# Nanobody substitutions against methylated-DNA--protein-cysteine methyltransferase

The target is methylated-DNA--protein-cysteine methyltransferase.

Target sequence: MTNFTEQVLGIIKSIPYGTVMTYGQISTYAGNPRGARQVSRILSSMSKKYGLPWHRVINSKGGISLSGEPGFIQGDLLSSEGVQVENKRINLKDYQHFLD

Starting nanobody, numbered sequentially along the chain: QVQLVESGGGLVQAGGSLRLSCAASGLTVDDYDMAWFRRAPGKEREFVAAIINLFDYTYYADSVKGRFTISRDHAKNTVSLQMNSLRPEDTAVYYCAAGLDFFFGSIAEPDSYDYWGQGTRVTVSA

Folding the sequences together gives this model.
């Protein structure tokens, strides 16, 4: 496991209940500002193995990018935590978590 | 070195069935989003079906829904495509693919897949 991957996993695990972070935000904190796609690939390969709160990670426009039922599942999980979800969108000003 | 090898193609009459298999080495099929694409003569590759690592959730092109079933076998490290009620328009070379771009949202785009097999030909006669 690379150092970047270890940092990404740690950051994702730290996202508080009822908040979100973006792919680019996570990659930047992990030391690679251009690594948003790699964060999404880590979520794809490791969320099940490590029980990650994958539903708390969204795109830079505040959007759920997953299609079909997995997208509805993500929205439902966020809503269950008190996050307002409208048309697969979350208001980042209200819900985005920042480290510091 | 990752390798995907398709098998099970052949000639079949319309209304018949075929089962395609994709054997993987150098990756574990359970760790990847796995898909089948096809290319008819003179056409571009088109999406057929996918099975997603995180959920075992399946996606199908509208043209094959209800007729085709994608599945994976952990013990054999394979992905299969059961094709029922075959039609002449299903004639194509079928390709197995593996990727990790599910959260990027483009399960049906060939560019979302990192590894490809060589393909197996399916011919459906009238």
């Amino acid at each position: 496991m690379t150092n970047f991957t270890e940092q990404v996993l740690g950051i994702i695990k730290s996202i508080p209940y009822g908040t979100v972070m973006t792919y680019g935000q996570i990659s930047t904190y992990a030391g690679n500002p251009r690594g948003a796609r790699q964060v999404s690939r880590i979520l794809s390969s490791m969320s099940k193995k490590y029980g990650l709160p994958w539903h708390r990670v969204i795109n830079s426009k505040g959007g759920i990018s997953l299609s079909g039922e997995p997208g509805f599942i993500q929205g439902d999980l966020l809503s269950s935590e008190g996050v307002q979800v409208e048309n697969k969108r979350i208001n980042l000003k209200d819900y985005q978590h920042f480290l510091d | 070195q990752v390798q995907l090898v398709e098998s099970g193609g052949g000639l079949v009459q319309a209304g018949g069935s075929l089962r395609l298999s994709c054997a993987a080495s150098g990756l574990t099929v359970d760790d990847y989003d796995m898909a089948w694409f096809r290319r008819a003569p003179g056409k571009e590759r088109e999406f057929v079906a996918a099975i997603i690592n995180l959920f075992d959730y399946t996606y199908y092109a509208d043209s094959v829904k209800g007729r085709f079933t994608i599945s994976r076998d952990h013990a054999k490290n394979t992905v299969s495509l059961q094709m029922n009620s075959l039609r002449p328009e299903d004639t194509a070379v079928y390709y197995c693919a593996a990727g990790l771009d599910f959260f990027f949202g483009s399960i049906a785009e060939p560019d979302s897949y990192d590894y490809w097999g060589q393909g197996t030909r399916v011919t459906v006669s009238a």

All structures and binding effects here are computed predictions that await experimental testing.

## Design 1

Looking at Phe104Asn in the binder's CDR3, the predicted binding verdict is roughly neutral. Phenylalanine rests against target Arg37 and Ser40, whereas asparagine keeps only Ser40, and binder Phe55 picks up target Ile73. The ring at position 104 appears dispensable, but the starting nanobody remains the parent sequence.

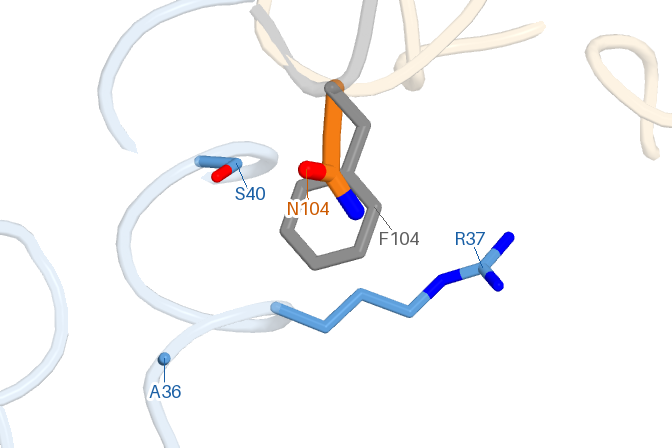
Phe104Asn, with the old side chain gray, the new one orange, and target Ala36, Arg37 and Ser40 blue. In every panel, a dashed line is a polar contact in that particular model; the discussion ignores those that don't recur across predictions.

## Design 2

Predicted binding by the Leu100Asp and Phe102Tyr variant trails that of the parent sequence by a wide margin. In the parent's CDR3, Leu100 lies against target Arg41, Ser44 and Ser45, and Phe102 against target Leu66 and Pro70. The variant has no reliable modelled placement. Adding polarity at these packing sites may be costly, though the two effects cannot be separated. Both substitutions are dropped.

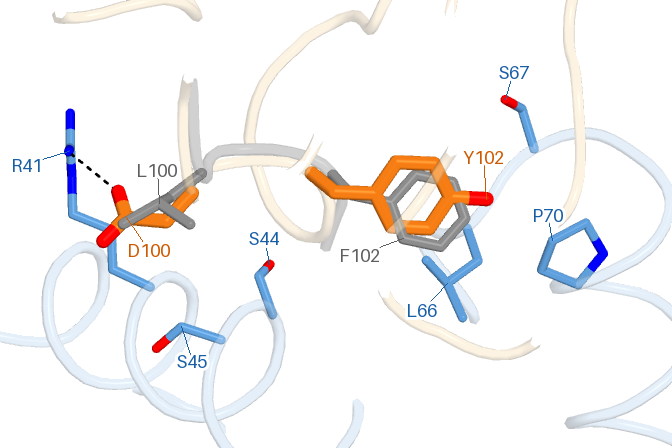
Leu100Asp and Phe102Tyr, with target Arg41, Ser44, Leu66 and Pro70.

## Design 3

Taken together, Phe102Tyr, Phe103Tyr and Asp114Asn appear to disfavor predicted binding strongly. The parent's Phe103 nestles among target Tyr23, Ser40, Leu43, Ser44, Trp54 and Leu66, while its Asp114 forms a salt bridge with target Arg41. Burying a hydroxyl or removing that charge could hurt, but the new contacts are too uncertain to read. The parent sequence stays.

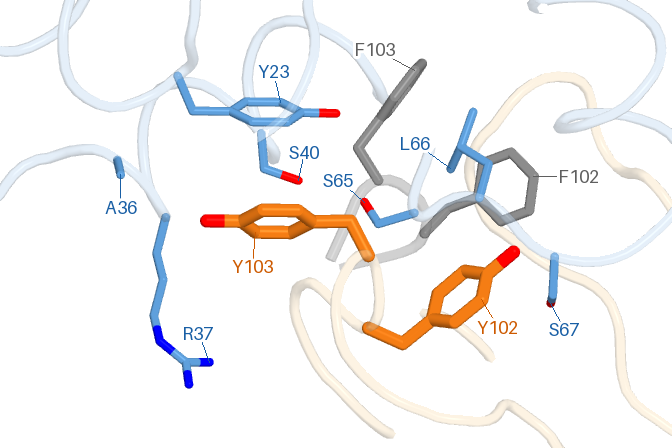
Phe103Tyr and Phe102Tyr, with target Tyr23, Ser40, Ser65 and Leu66.

## Design 4

The model says Tyr57Thr, Asp101Ser and Asp114Asn greatly weaken the interface. In the parent, CDR2 Tyr57 covers target Glu69 and Pro70. Both CDR3 aspartates pair with target Arg41, and Asp101 also with target Arg37. No dependable complex emerges, plausibly because a ring and two complementary charges disappear at once. None is kept.

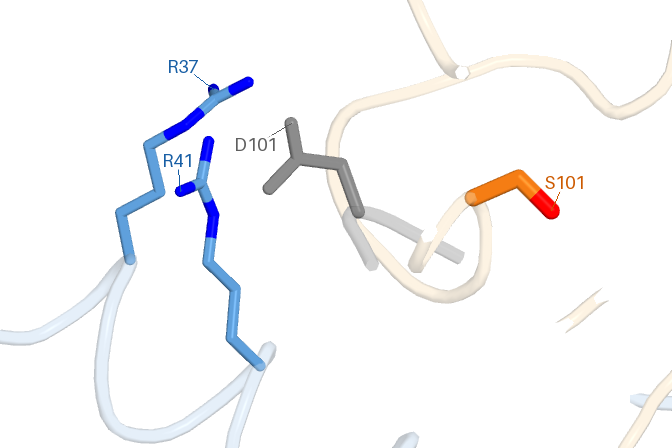
Asp101Ser, with target Arg37 and Arg41.

## Design 5

Asp31Ala, Tyr59Lys and Phe103Trp in the binder are expected to lower affinity. In CDR1, Ala31 gives up a salt bridge to target Lys49 and only grazes target Ser45. In CDR2, Lys59 loses the tyrosine's hydrogen bond to the target Ser67 backbone and its packing against Ser67 and Pro70.

Binder Trp103 gains a hydrogen bond to target Tyr23, but loses target Trp54 and a backbone hydrogen bond to target Ser65. Any of these losses could matter, and the parent sequence stands.

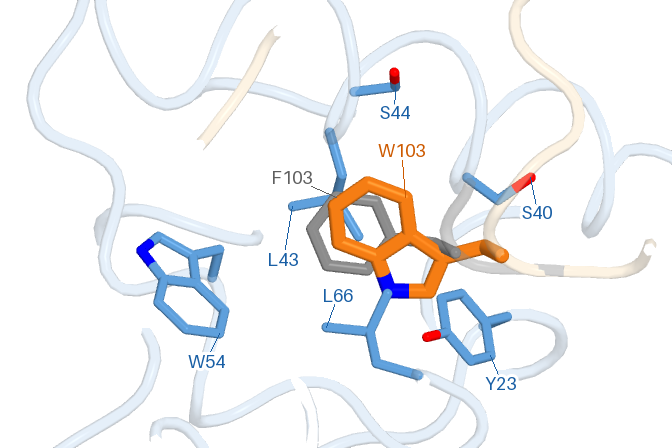
Phe103Trp, with target Tyr23, Leu43, Trp54 and Leu66.

## Design 6

Looking at Phe55Leu in CDR2, the computed binding verdict is favorable. Leucine touches target Trp54 and Pro70, as phenylalanine does, while binder Leu54 loses target Ser47. The contacts do not explain the gain, although a smaller hydrophobic group may fit this nonpolar patch more easily. This design becomes the parent sequence.

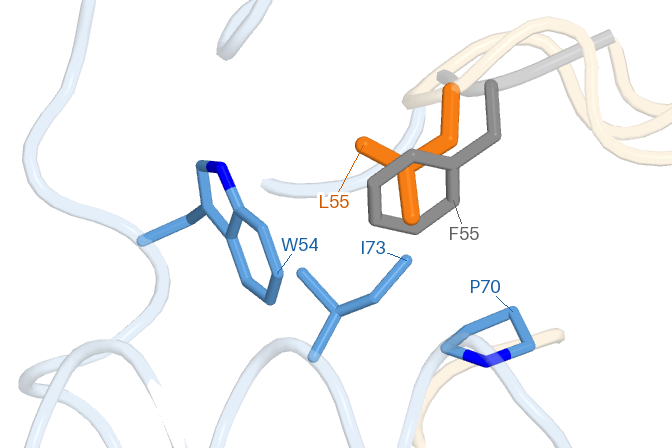
Phe55Leu, with target Trp54, Pro70 and Ile73.

## Design 7

Modelled binding by the Leu55Arg variant falls far below that of the parent sequence. Leucine sits against target Trp54 and Pro70, whereas the arginine variant cannot be placed with confidence. A long, charged side chain probably suits this hydrophobic surface poorly. Leu55 stays.

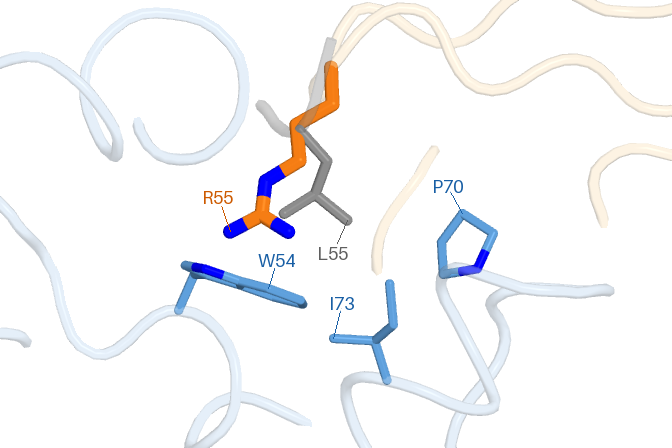
Leu55Arg, with target Trp54, Pro70 and Ile73.

## Design 8

As a group, Leu55Ile, Tyr59Lys and Leu100Ile appear to reduce predicted binding sharply. Ile55 retains target Trp54 and Pro70, but Lys59 loses target Ser67 and Pro70. Ile100 keeps target Arg41 and its backbone hydrogen bond to target Ser44, yet no longer packs against Ser44 or Ser45.

Elsewhere, the salt bridge from binder Asp101 to target Arg41 is among the losses, and new hydrogen bonds to target Glu69 and Ser40 apparently do not compensate. No single substitution can be blamed, and all are discarded.

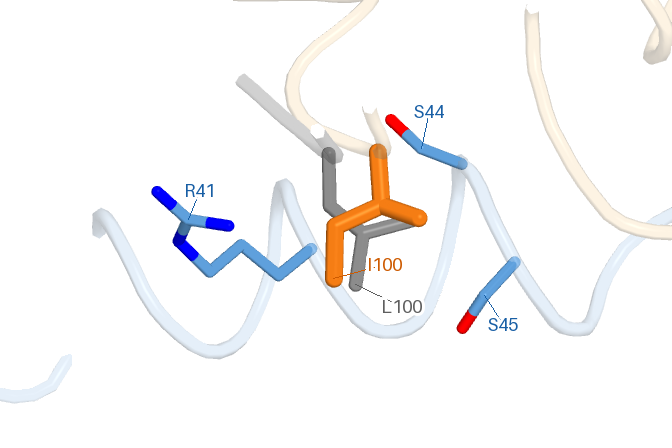
Leu100Ile, with target Arg41, Ser44 and Ser45.

## Design 9

The model says Phe104Thr, Ile107Pro and Ser112Thr in CDR3 strengthen the interface. The parent's Phe104 lies across target Tyr23, Ala36, Arg37 and Ser40, whereas threonine just brushes target Ser40 and Ser65. Pro107 makes a faint new contact with target Ser67, and position 112 has no lasting contact either way.

Binder Asp114 gains a salt bridge to target Arg37, while binder Phe102 and Phe103 lose target Pro70 and Ser40, respectively. The loop may settle differently, perhaps stiffened by proline, but the credit cannot be divided. All three enter the parent sequence.

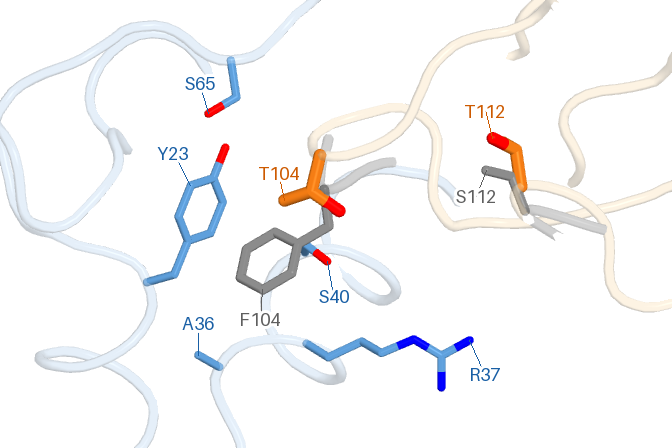
Phe104Thr and Ser112Thr, with target Tyr23, Arg37, Ser40 and Ser65.

## Design 10

Asp30Ser in CDR1 and Thr58Pro in CDR2 are expected to raise affinity for the target. Neither position holds a steady target contact before or after, although binder Pro107 now settles against target Ser67. An indirect effect on loop shape is possible, but the contacts offer little explanation. Both substitutions are carried forward.

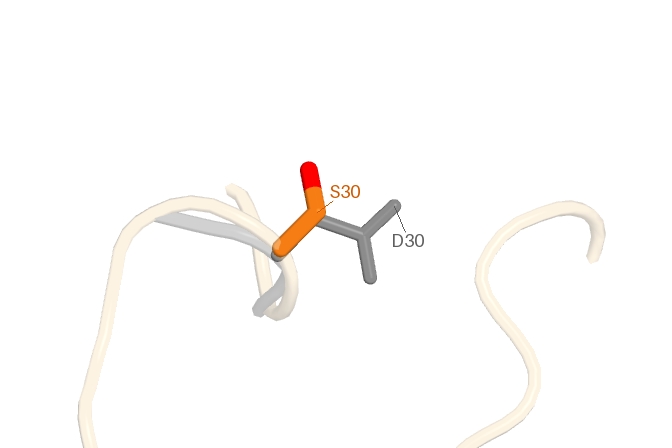
Asp30Ser, with no target residue near enough to draw.

## Design 11

For Leu55Phe, Tyr57Ile and Thr104Phe, the predicted binding verdict is unfavorable. Phe55 adds target Leu66, and Phe104 regains its broad contact around target Arg37. However, Ile57 keeps target Glu69 without Pro70, and binder Tyr59 and Pro107 both let go of target Ser67. Extra aromatic packing seems not to offset these losses. The parent sequence is unchanged.

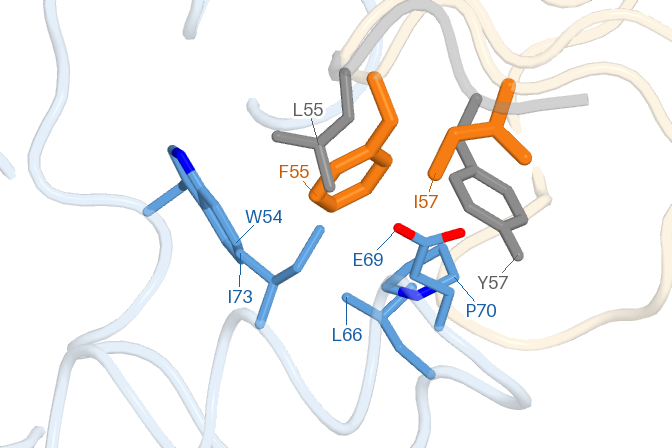
Leu55Phe and Tyr57Ile, with target Trp54, Leu66, Glu69 and Pro70.

## Design 12

Computed binding by the Asp56Ala variant trails that of the parent sequence. This CDR2 aspartate forms a salt bridge with target Lys48, which alanine cannot replace, and binder Asn53 also loses its backbone hydrogen bond to that lysine. The acid may hold the lysine in place for both interactions. Asp56 is retained.

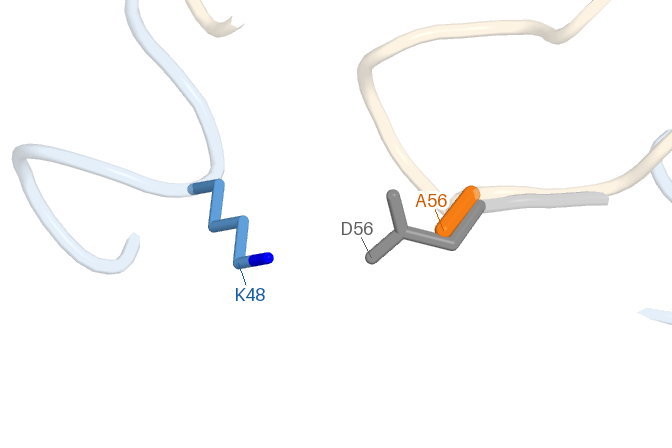
Asp56Ala, with target Lys48.

## Design 13

Taken on its own, Tyr57Arg appears to disfavor predicted binding heavily. Tyrosine lies over target Glu69 and Pro70. Arginine could in principle pair with the glutamate, yet no trustworthy bound arrangement results, suggesting that ring packing matters more here than opposite charge. Tyr57 stays.

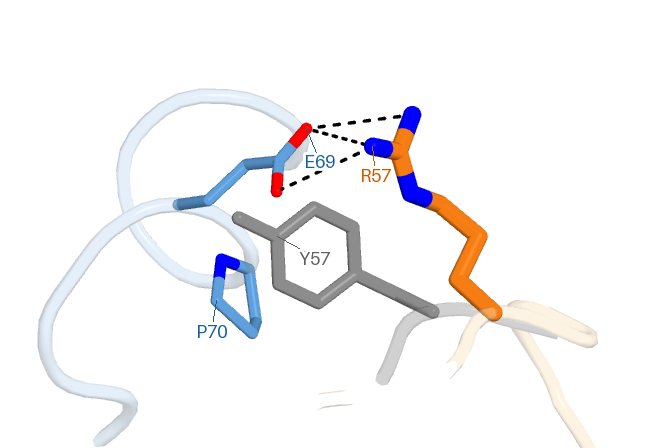
Tyr57Arg, with target Glu69 and Pro70.

## Design 14

The model says Leu100Trp weakens the interface substantially. Tryptophan keeps target Arg41 but loses the packing against target Ser44 and Ser45 and the backbone hydrogen bond to Ser44. Neighboring binder residues gain contacts with target Ser40 and Tyr23, while binder Pro107 leaves target Ser67. The indole is probably too bulky to sit close to this helix, and Leu100 remains.

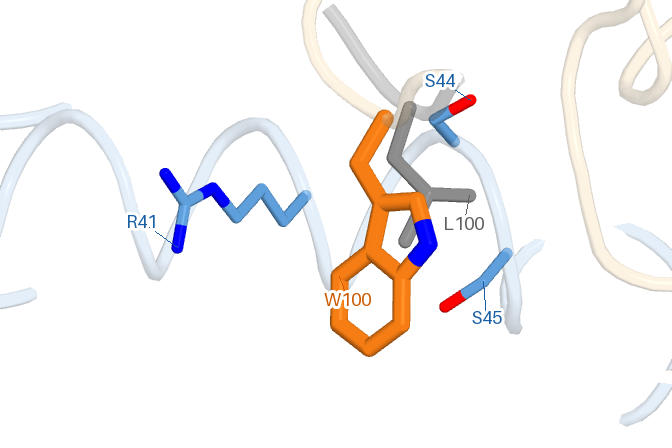
Leu100Trp, with target Arg41, Ser44 and Ser45.

## Design 15

Leu55Phe, Tyr57Ile and Thr112Asn in the binder are expected to lower affinity greatly. Phe55 again adds target Leu66, Ile57 again loses target Pro70, and position 112 still has no steady partner. Packing against target Ser67 thins, and binder Asp101 stops packing against target Arg41. The CDR2 pair shared with design 11 is a likely cause, though it is not tested alone. None is adopted.

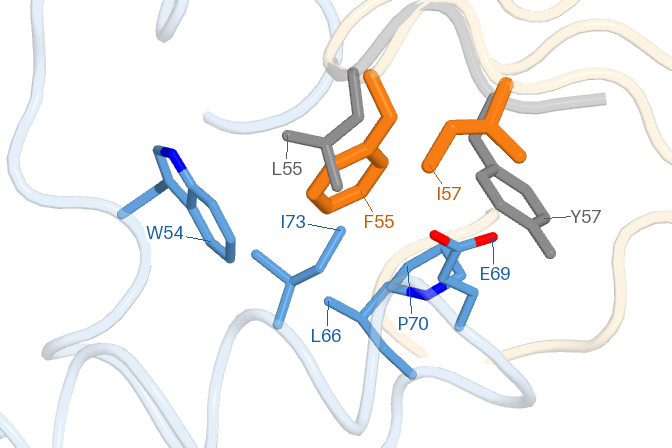
Leu55Phe and Tyr57Ile, with target Trp54, Glu69, Pro70 and Ile73.

## Design 16

Looking at Leu100Glu, the predicted binding verdict is strongly unfavorable. Glutamate adds a salt bridge to target Arg41 and keeps the backbone hydrogen bond to target Ser44, while binder Thr104 gains contacts with target Tyr23 and Ser40. As with isoleucine and tryptophan, however, packing against target Ser44 and Ser45 disappears. Leucine's fit seems worth more than another charge pair, so the parent sequence stands.

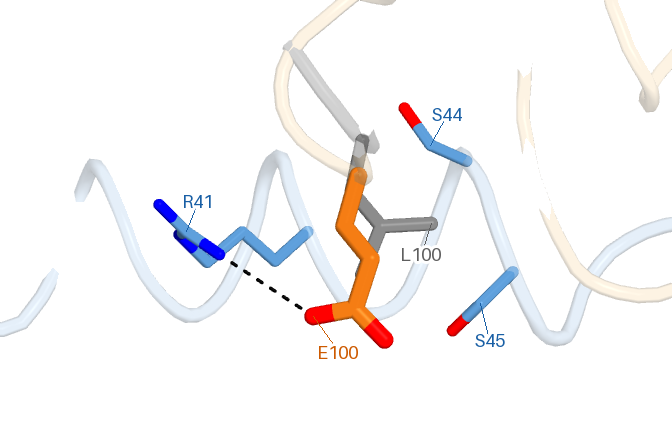
Leu100Glu, with target Arg41, Ser44 and Ser45.

## Final sequence and what the target wants

Design 10 is the overall best, with predicted binding far better than that of the starting nanobody. It carries Asp30Ser, Phe55Leu, Thr58Pro, Phe104Thr, Ile107Pro and Ser112Thr.

Final sequence: QVQLVESGGGLVQAGGSLRLSCAASGLTVSDYDMAWFRRAPGKEREFVAAIINLLDYPYYADSVKGRFTISRDHAKNTVSLQMNSLRPEDTAVYYCAAGLDFFTGSPAEPDTYDYWGQGTRVTVSA

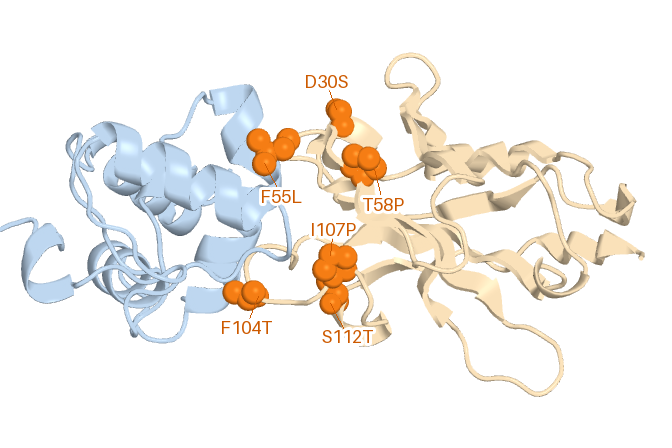
The final complex, with the target pale blue, the binder pale orange and the side chains that differ from the start as orange spheres.

The predictions favor a closely fitted hydrophobic center. In CDR3, this means leucine at 100 against target Arg41, Ser44 and Ser45, and phenylalanine at 103 among target Tyr23, Leu43, Trp54 and Leu66. In CDR2, it means leucine at 55 on target Trp54, Pro70 and Ile73, with tyrosines at 57 and 59 around target Ser67, Glu69 and Pro70.

Around that center, they favor binder acids facing the target's basic residues: Asp31 with Lys49, Asp56 with Lys48, Asp101 with Arg37 and Arg41, and Asp114 with Arg41. Of these, only Asp56 is tested alone. Support for binder Tyr59, Phe103 and the new prolines also comes from combined substitutions, while position 104 appears not to need a ring.

The predictions argue against arginine at binder positions 55 and 57, acidic or bulky residues at 100, and removal of the paired aspartates. Added contacts generally do not help when they come at the expense of packing around target Ser44, Ser45 and Ser67.